The target was a MafI family immunity protein from Planctomycetia: MQLADRIKHIGNQFVDRIDPQVISDAVEYADFSECKLAVEMLCDQLFEYDVPITSDEFLQFQQLAIETQADAERIETLHSLVRSSSP

The starting nanobody, numbered sequentially along its chain, was: DVQLQESGGGSVQAGGSLTLSCTASGLILRLTGFGWYRQAPGKERELIATIYSDGFTIYKDSVQGRFIITRDNTGDNTKSTVTLQMNRLKPEDTAVYYCNTLDGDTNEVTWGQGTRVTVSS

All structures and binding outcomes here were computed, with no affinity measurement behind them.

The first design swapped the binder's Thr50 to Glu, in CDR2, and its predicted affinity was much lower than that of the starting nanobody. Thr50 had only grazed the target's Leu59, and with Glu the binder could not be placed reliably on the target. A longer, charged side chain probably fitted poorly beside that hydrophobic residue. The starting sequence remained the incumbent, the best design so far and the base for the next swap.

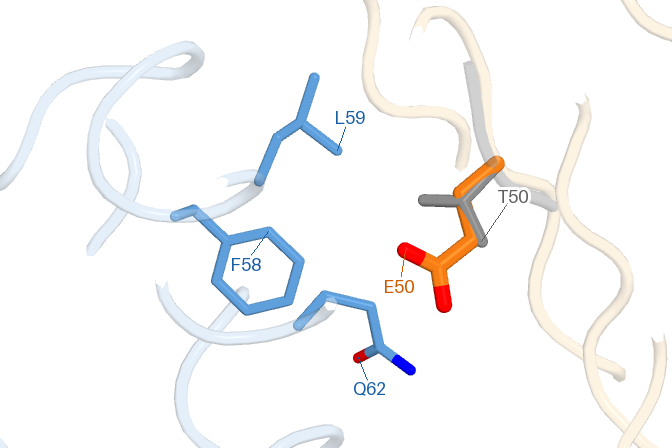
Thr50 to Glu, laid onto the earlier pose, with the old side chain in gray, the new one in orange and the target's Phe58, Leu59 and Gln62 in blue. Dashes in these pictures mark polar contacts in a single prediction; the text goes by what most predictions agree on, which may be fewer bonds.

Swapping Ile58 to Leu, also in CDR2, was predicted to be damaging. Ile58 had rested against the target's Ser55, Phe58 and Leu59, whereas the Leu design had no dependable binding position. Because the two side chains share size and hydrophobic character, the loss suggested that this patch was sensitive to shape, including where the side chain branched.

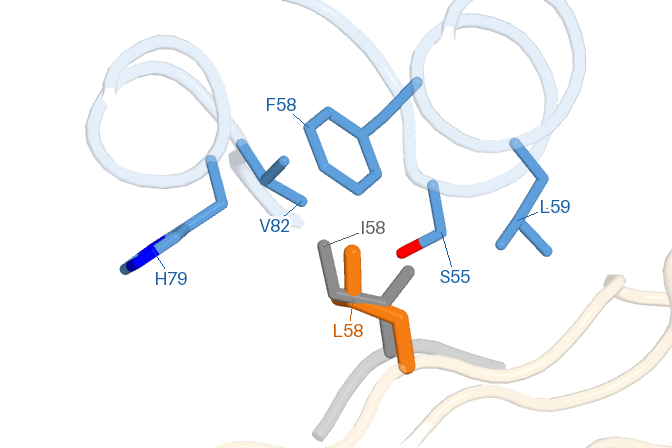
Ile58 to Leu, with the target's Ser55, Phe58, Leu59, His79 and Val82.

In CDR3, Val109 to Gln lowered predicted affinity. Valine had made a hydrophobic contact with the target's Ile66, and after the swap the arrangement of the complex was uncertain. A flexible side chain ending in a polar amide was probably a poorer partner for isoleucine than compact valine had been.

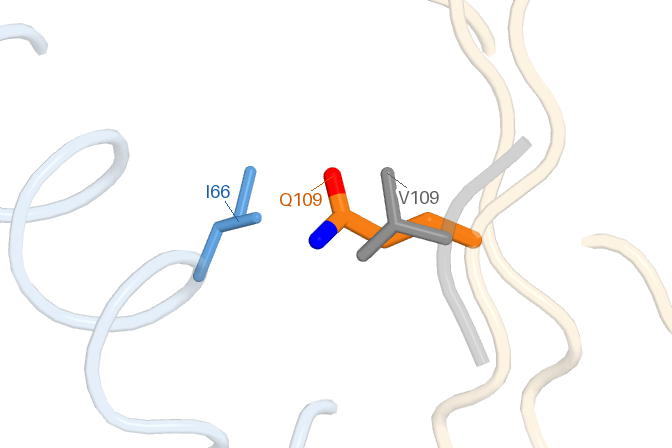
Val109 to Gln, beside the target's Ile66.

The next design changed Asn100 to Lys in CDR3 and was predicted to be severely damaging. Asn100 had made only marginal contact with the target's Ile66, and the Lys design gave no trustworthy pose. So light a contact did not explain so large a loss, although lysine's length and positive charge may have been hard to accommodate near a hydrophobic surface.

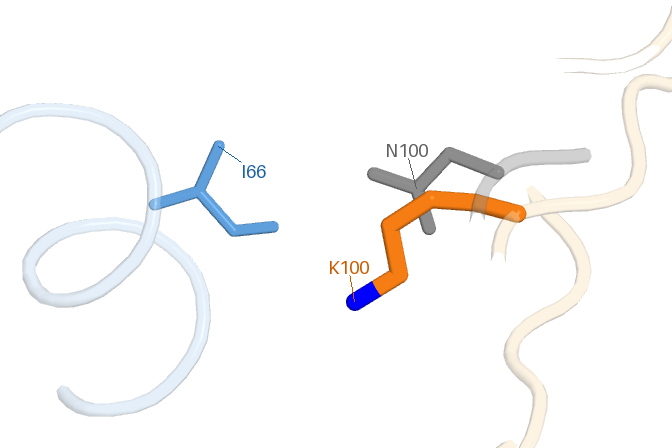
Asn100 to Lys, shown with the target's Ile66.

With Asn107 to Leu, further along CDR3, predicted affinity was lower than the incumbent's. The asparagine had formed a hydrogen bond to the backbone of the target's Gln69, in a loop. A leucine side chain cannot make such a bond, which was a plausible cause of the loss, but the new complex was too uncertain for its contacts to be read.

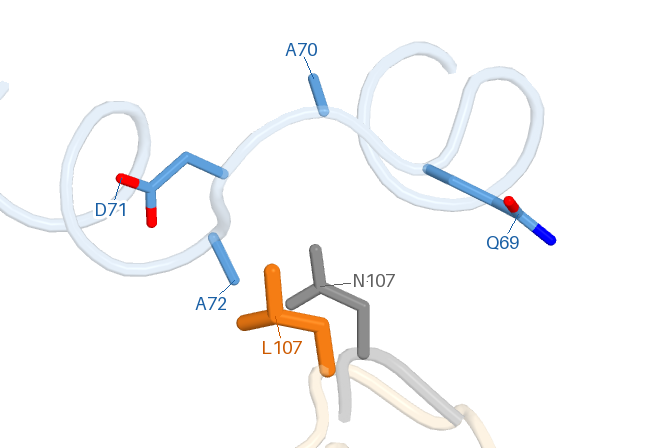
Asn107 to Leu, with the target's Gln69, Ala70, Asp71 and Ala72.

Val109 to Trp was predicted to be a damaging swap. It put a large aromatic ring system where the binder's valine had met the target's Ile66, and no well-defined complex emerged. Since both polar Gln and largely nonpolar Trp had fallen short, the size or shape of the side chain seemed to matter here.

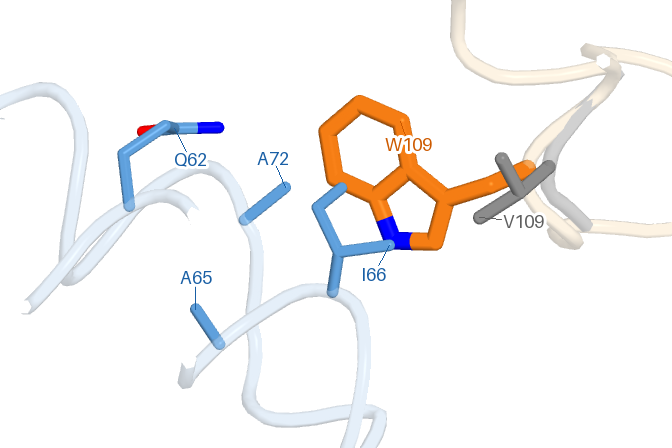
Val109 to Trp, laid onto the earlier pose, with the target's Gln62, Ala65, Ile66 and Ala72.

Predicted affinity fell steeply when the binder's Ile58 was swapped to Arg. Isoleucine had covered the target's Ser55, Phe58 and Leu59, while the Arg design could not be positioned with confidence. The loss exceeded that with Leu, perhaps because arginine added a charge on a mostly nonpolar patch to a mismatch in shape.

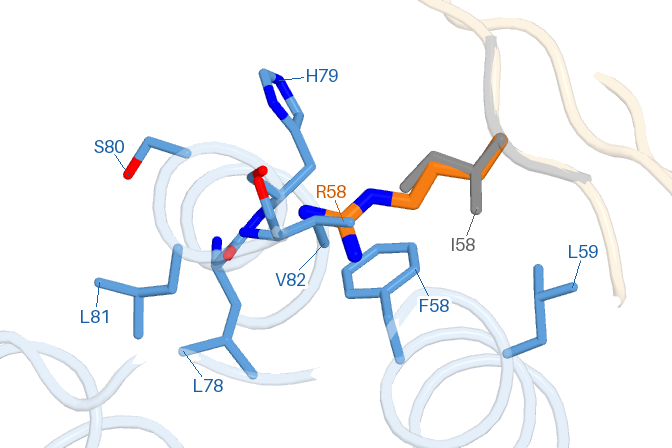
Ile58 to Arg, laid onto the earlier pose, with target residues including Phe58, Leu59, His79 and Val82.

Ile58 to Phe gave lower predicted affinity. The fit of the binder's isoleucine against the target's Ser55, Phe58 and Leu59 gave way to an unresolved binding mode. Phenylalanine kept the position hydrophobic, which may have made it less costly than arginine, but its broad, flat ring apparently could not stand in for isoleucine.

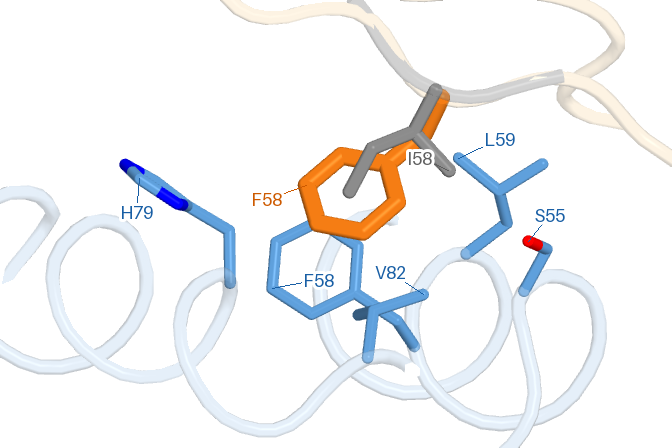
Ile58 to Phe, laid onto the earlier pose, with the target's Ser55, Phe58, Leu59, His79 and Val82.

A design carrying Val109 to Leu had lower predicted affinity than the incumbent, which was still the starting nanobody. Its placement was too doubtful to show whether the contact with the target's Ile66 survived. Leucine is hydrophobic and only one carbon larger than valine, so together with Gln and Trp it pointed to a preference for a short, beta-branched side chain.

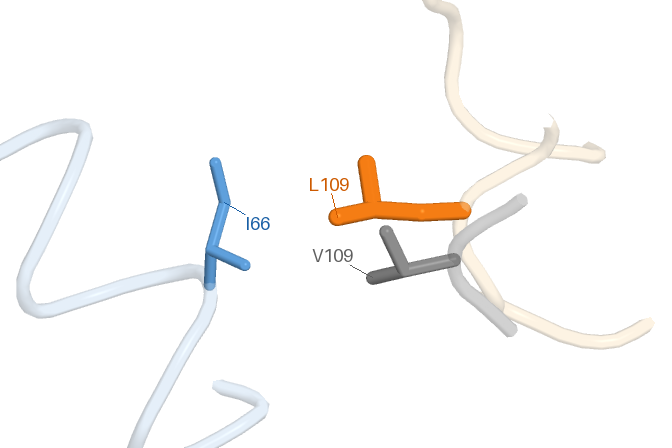
Val109 to Leu, beside the target's Ile66.

Swapping Tyr52 to Phe in CDR2 was predicted to be strongly advantageous. Tyrosine had lain against the target's Phe58 and Glu76 and hydrogen bonded to Gln62. Phenylalanine gave up that bond but made contact with Phe58, Gln62, Glu76 and His79. Elsewhere, the binder's Thr50 settled against the target's Leu59, and the binder's Ser53 gained a hydrogen bond to Glu76.

A partly buried hydroxyl has to repay the cost of leaving water, and its hydrogen bond does not always do so. Removing this one may have let the ring and its neighbors sit more closely on the target's helices. This design became the incumbent, and Phe52 was carried forward.

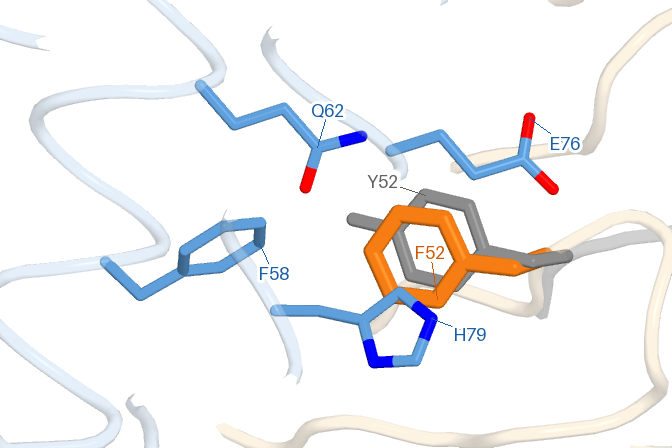
Tyr52 to Phe, with the target's Phe58, Gln62, Glu76 and His79.

In CDR1, Thr32 to Leu left predicted affinity about level with the new incumbent's. Threonine had only brushed the target's Ala72 and Glu76, while leucine made fuller contact with both and reached Glu73. The added contact may have counted for little because much of it set a nonpolar side chain against charged glutamates. The swap was not kept.

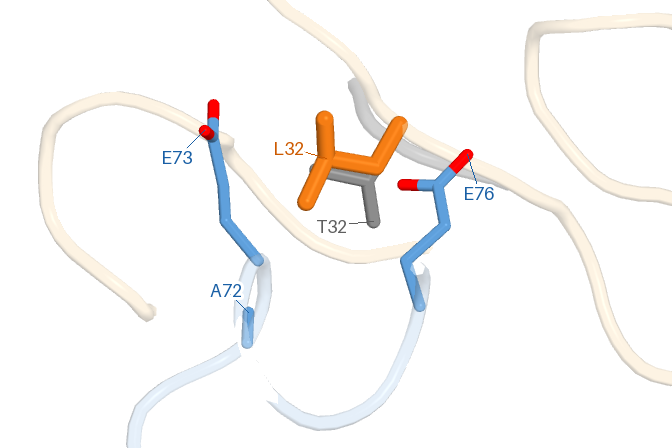
Thr32 to Leu, with the target's Ala72, Glu73 and Glu76.

Phe56 to Val, in CDR2, was predicted to be tolerated, with no clear gain or loss. Both side chains leaned on the target's His79, which suggested that this contact did not require an aromatic ring. The incumbent retained Phe56.

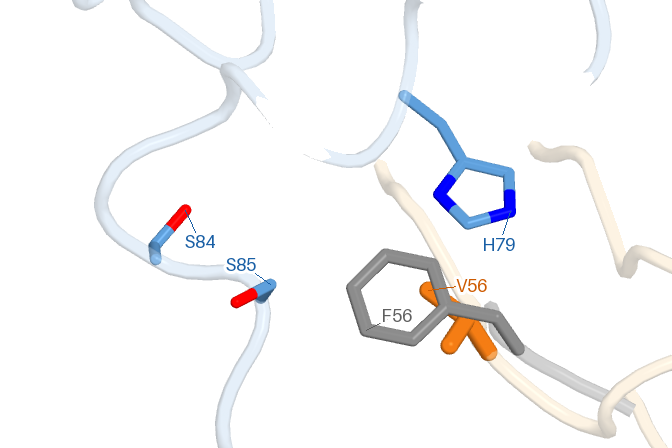
Phe56 to Val, with the target's His79, Ser84 and Ser85.

Changing the binder's Thr50 to His made predicted affinity much lower. In the incumbent, Thr50 touched the target's Leu59 and Gln62 and hydrogen bonded to the latter. Histidine stayed against Gln62 but lost both the bond and the Leu59 contact. The binder's framework Leu47 also lost its packing against the target's Gln63.

The binder's Asp54 no longer sat near the like-charged Glu76 of the target, but any relief was evidently outweighed. Taken with the Glu result, this suggested that position 50 had little room for anything larger than threonine.

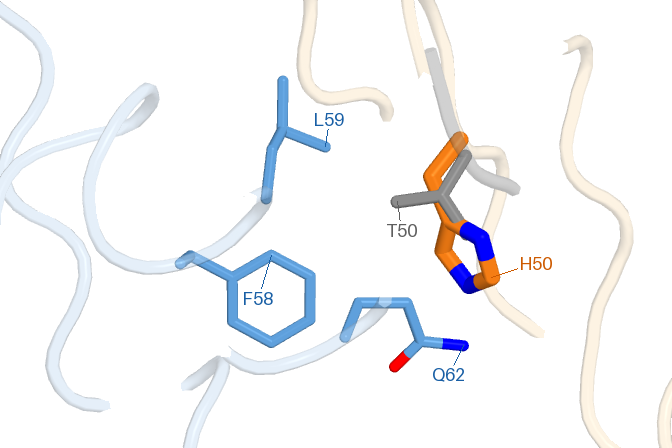
Thr50 to His, with the target's Phe58, Leu59 and Gln62.

With Gly33 to Leu in CDR1, predicted affinity was higher. Glycine had made no consistent contact with the target, and leucine reached its Gln62 and Ile75 only lightly. More changed elsewhere: the binder's Phe52 gained contact with the target's Ile75, and its Asn107 with the target's Asp71, while the hydrogen bond from the binder's Ser53 to Glu76 disappeared.

The benefit may therefore have been largely indirect, with leucine filling space and adjusting how the other loops met the target. This design became the incumbent, carrying both Leu33 and Phe52.

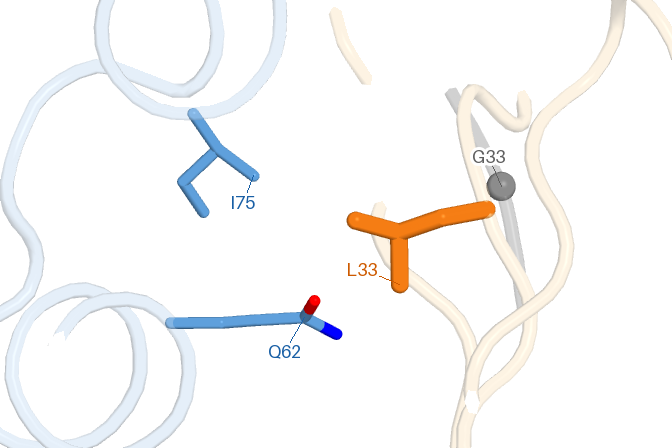
Gly33 to Leu, with the target's Gln62 and Ile75.

Phe56 to Val was tried again on this background, and predicted affinity was essentially unchanged. Valine preserved phenylalanine's contact with the target's His79, and the binder's Asp54 gained a hydrogen bond to the same histidine. That bond brought no evident benefit, possibly because water could satisfy these groups about as well. The swap was not carried forward.

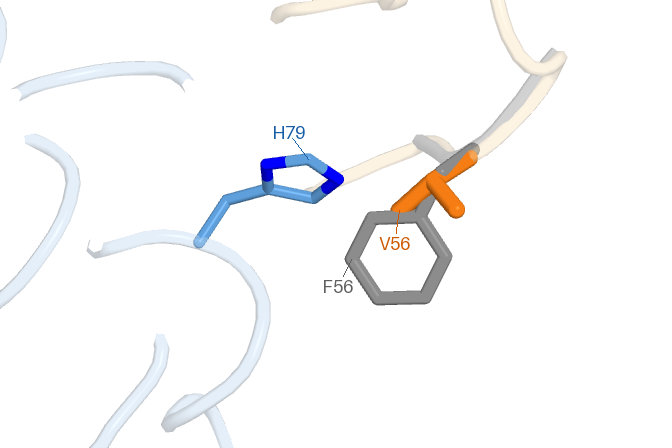
Phe56 to Val, beside the target's His79.

At the same binder position, Phe56 to Tyr was predicted to be neutral. Tyrosine lay against the target's His79 as phenylalanine had, and its hydroxyl added no new interaction. With Phe, Val and Tyr performing alike, the site appeared permissive, and the incumbent stood.

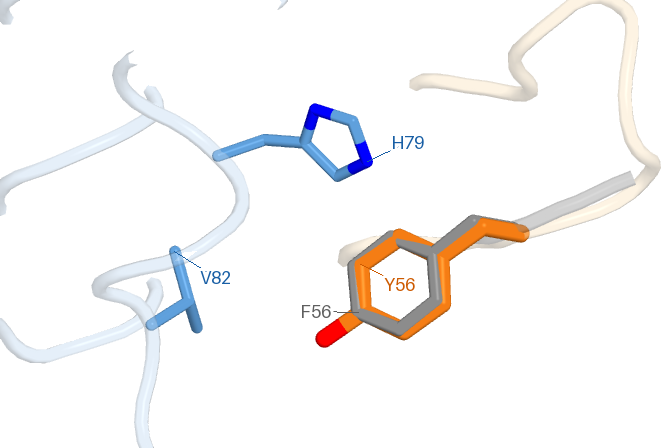
Phe56 to Tyr, with the target's His79 and Val82.

Swapping Thr32 to Ile in CDR1 made little difference to predicted affinity. Threonine had just skimmed the target's Glu76, whereas isoleucine sat against both Ala72 and Glu76. Meanwhile, the binder's Ile58 lost a contact that it made with the target's Val82 in the incumbent. As with Leu, more nonpolar bulk beside this acidic surface seemed to offer no net gain, and Thr32 stayed.

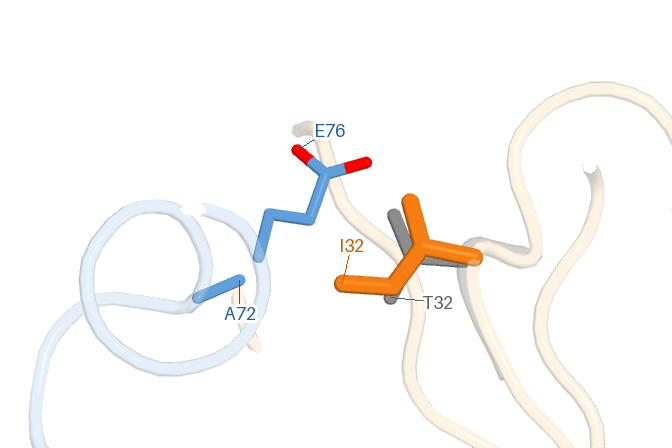
Thr32 to Ile, with the target's Ala72 and Glu76.

Asn107 to Trp, in CDR3, was predicted to be damaging. In the incumbent, the asparagine lay against the target's Asp71 and hydrogen bonded both to that residue and to the backbone of Ala72. Tryptophan rested on Ala72 and Glu73 without those bonds, and the binder's Ile58 lost contact with the target's Val82. Like the earlier Leu swap, this suggested that the target's loop was better served by a small hydrogen-bonding amide than by hydrophobic bulk.

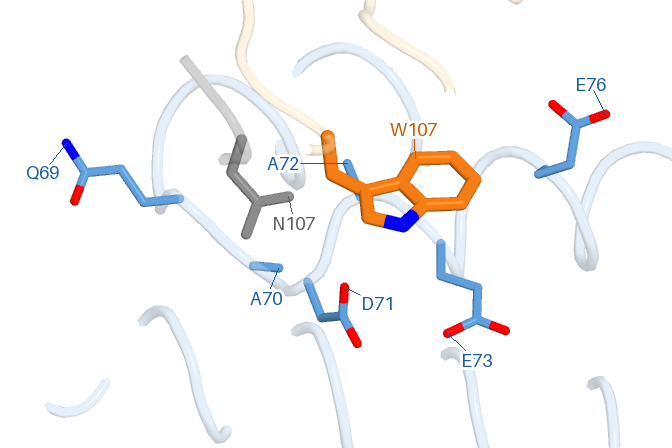
Asn107 to Trp, with target residues including Gln69, Asp71, Ala72 and Glu73.

The best design overall combined Tyr52 to Phe with Gly33 to Leu. Its predicted affinity was much higher than the starting nanobody's, and its interface was modelled with confidence.

Its sequence was: DVQLQESGGGSVQAGGSLTLSCTASGLILRLTLFGWYRQAPGKERELIATIFSDGFTIYKDSVQGRFIITRDNTGDNTKSTVTLQMNRLKPEDTAVYYCNTLDGDTNEVTWGQGTRVTVSS

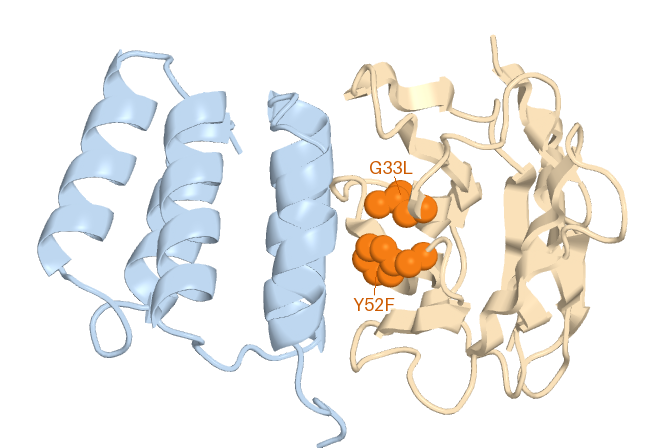
The whole final complex, with the target in pale blue, the binder in pale orange and the changed side chains, Leu33 and Phe52, as orange spheres.

For this target, the predictions favored closely fitting hydrophobic side chains on the helical surface. The binder's position 52 did best as Phe, without a hydroxyl, against the target's Phe58, Ile75 and His79, and position 33 did better as Leu than as Gly. Position 58 favored Ile against the target's Ser55, Phe58, Leu59 and Val82, while position 109 favored Val against Ile66. Polar sites favored small, neutral hydrogen-bonding residues: the binder's Thr50 for the target's Gln62, and its Asn107 for Asp71 and the Ala72 backbone.

The binder's framework also formed part of the modelled interface, with Tyr37, Arg45 and Leu47 around the target's Gln63, Glu44 at the target's Met1, and Asp61 at the target's Asp56 despite their like charges. In CDR3, Leu102 met the target's Ala72. None of these positions was varied, so their preferences remained unknown.

The binder's positions 32 and 56 accepted the alternatives tried without improving. The predictions weighed most heavily against Glu or His at 50, Arg at 58 and Lys at 100. They also disfavored hydrophobic replacements for Asn107 and every change tried at Ile58 or Val109, even one as conservative as Leu.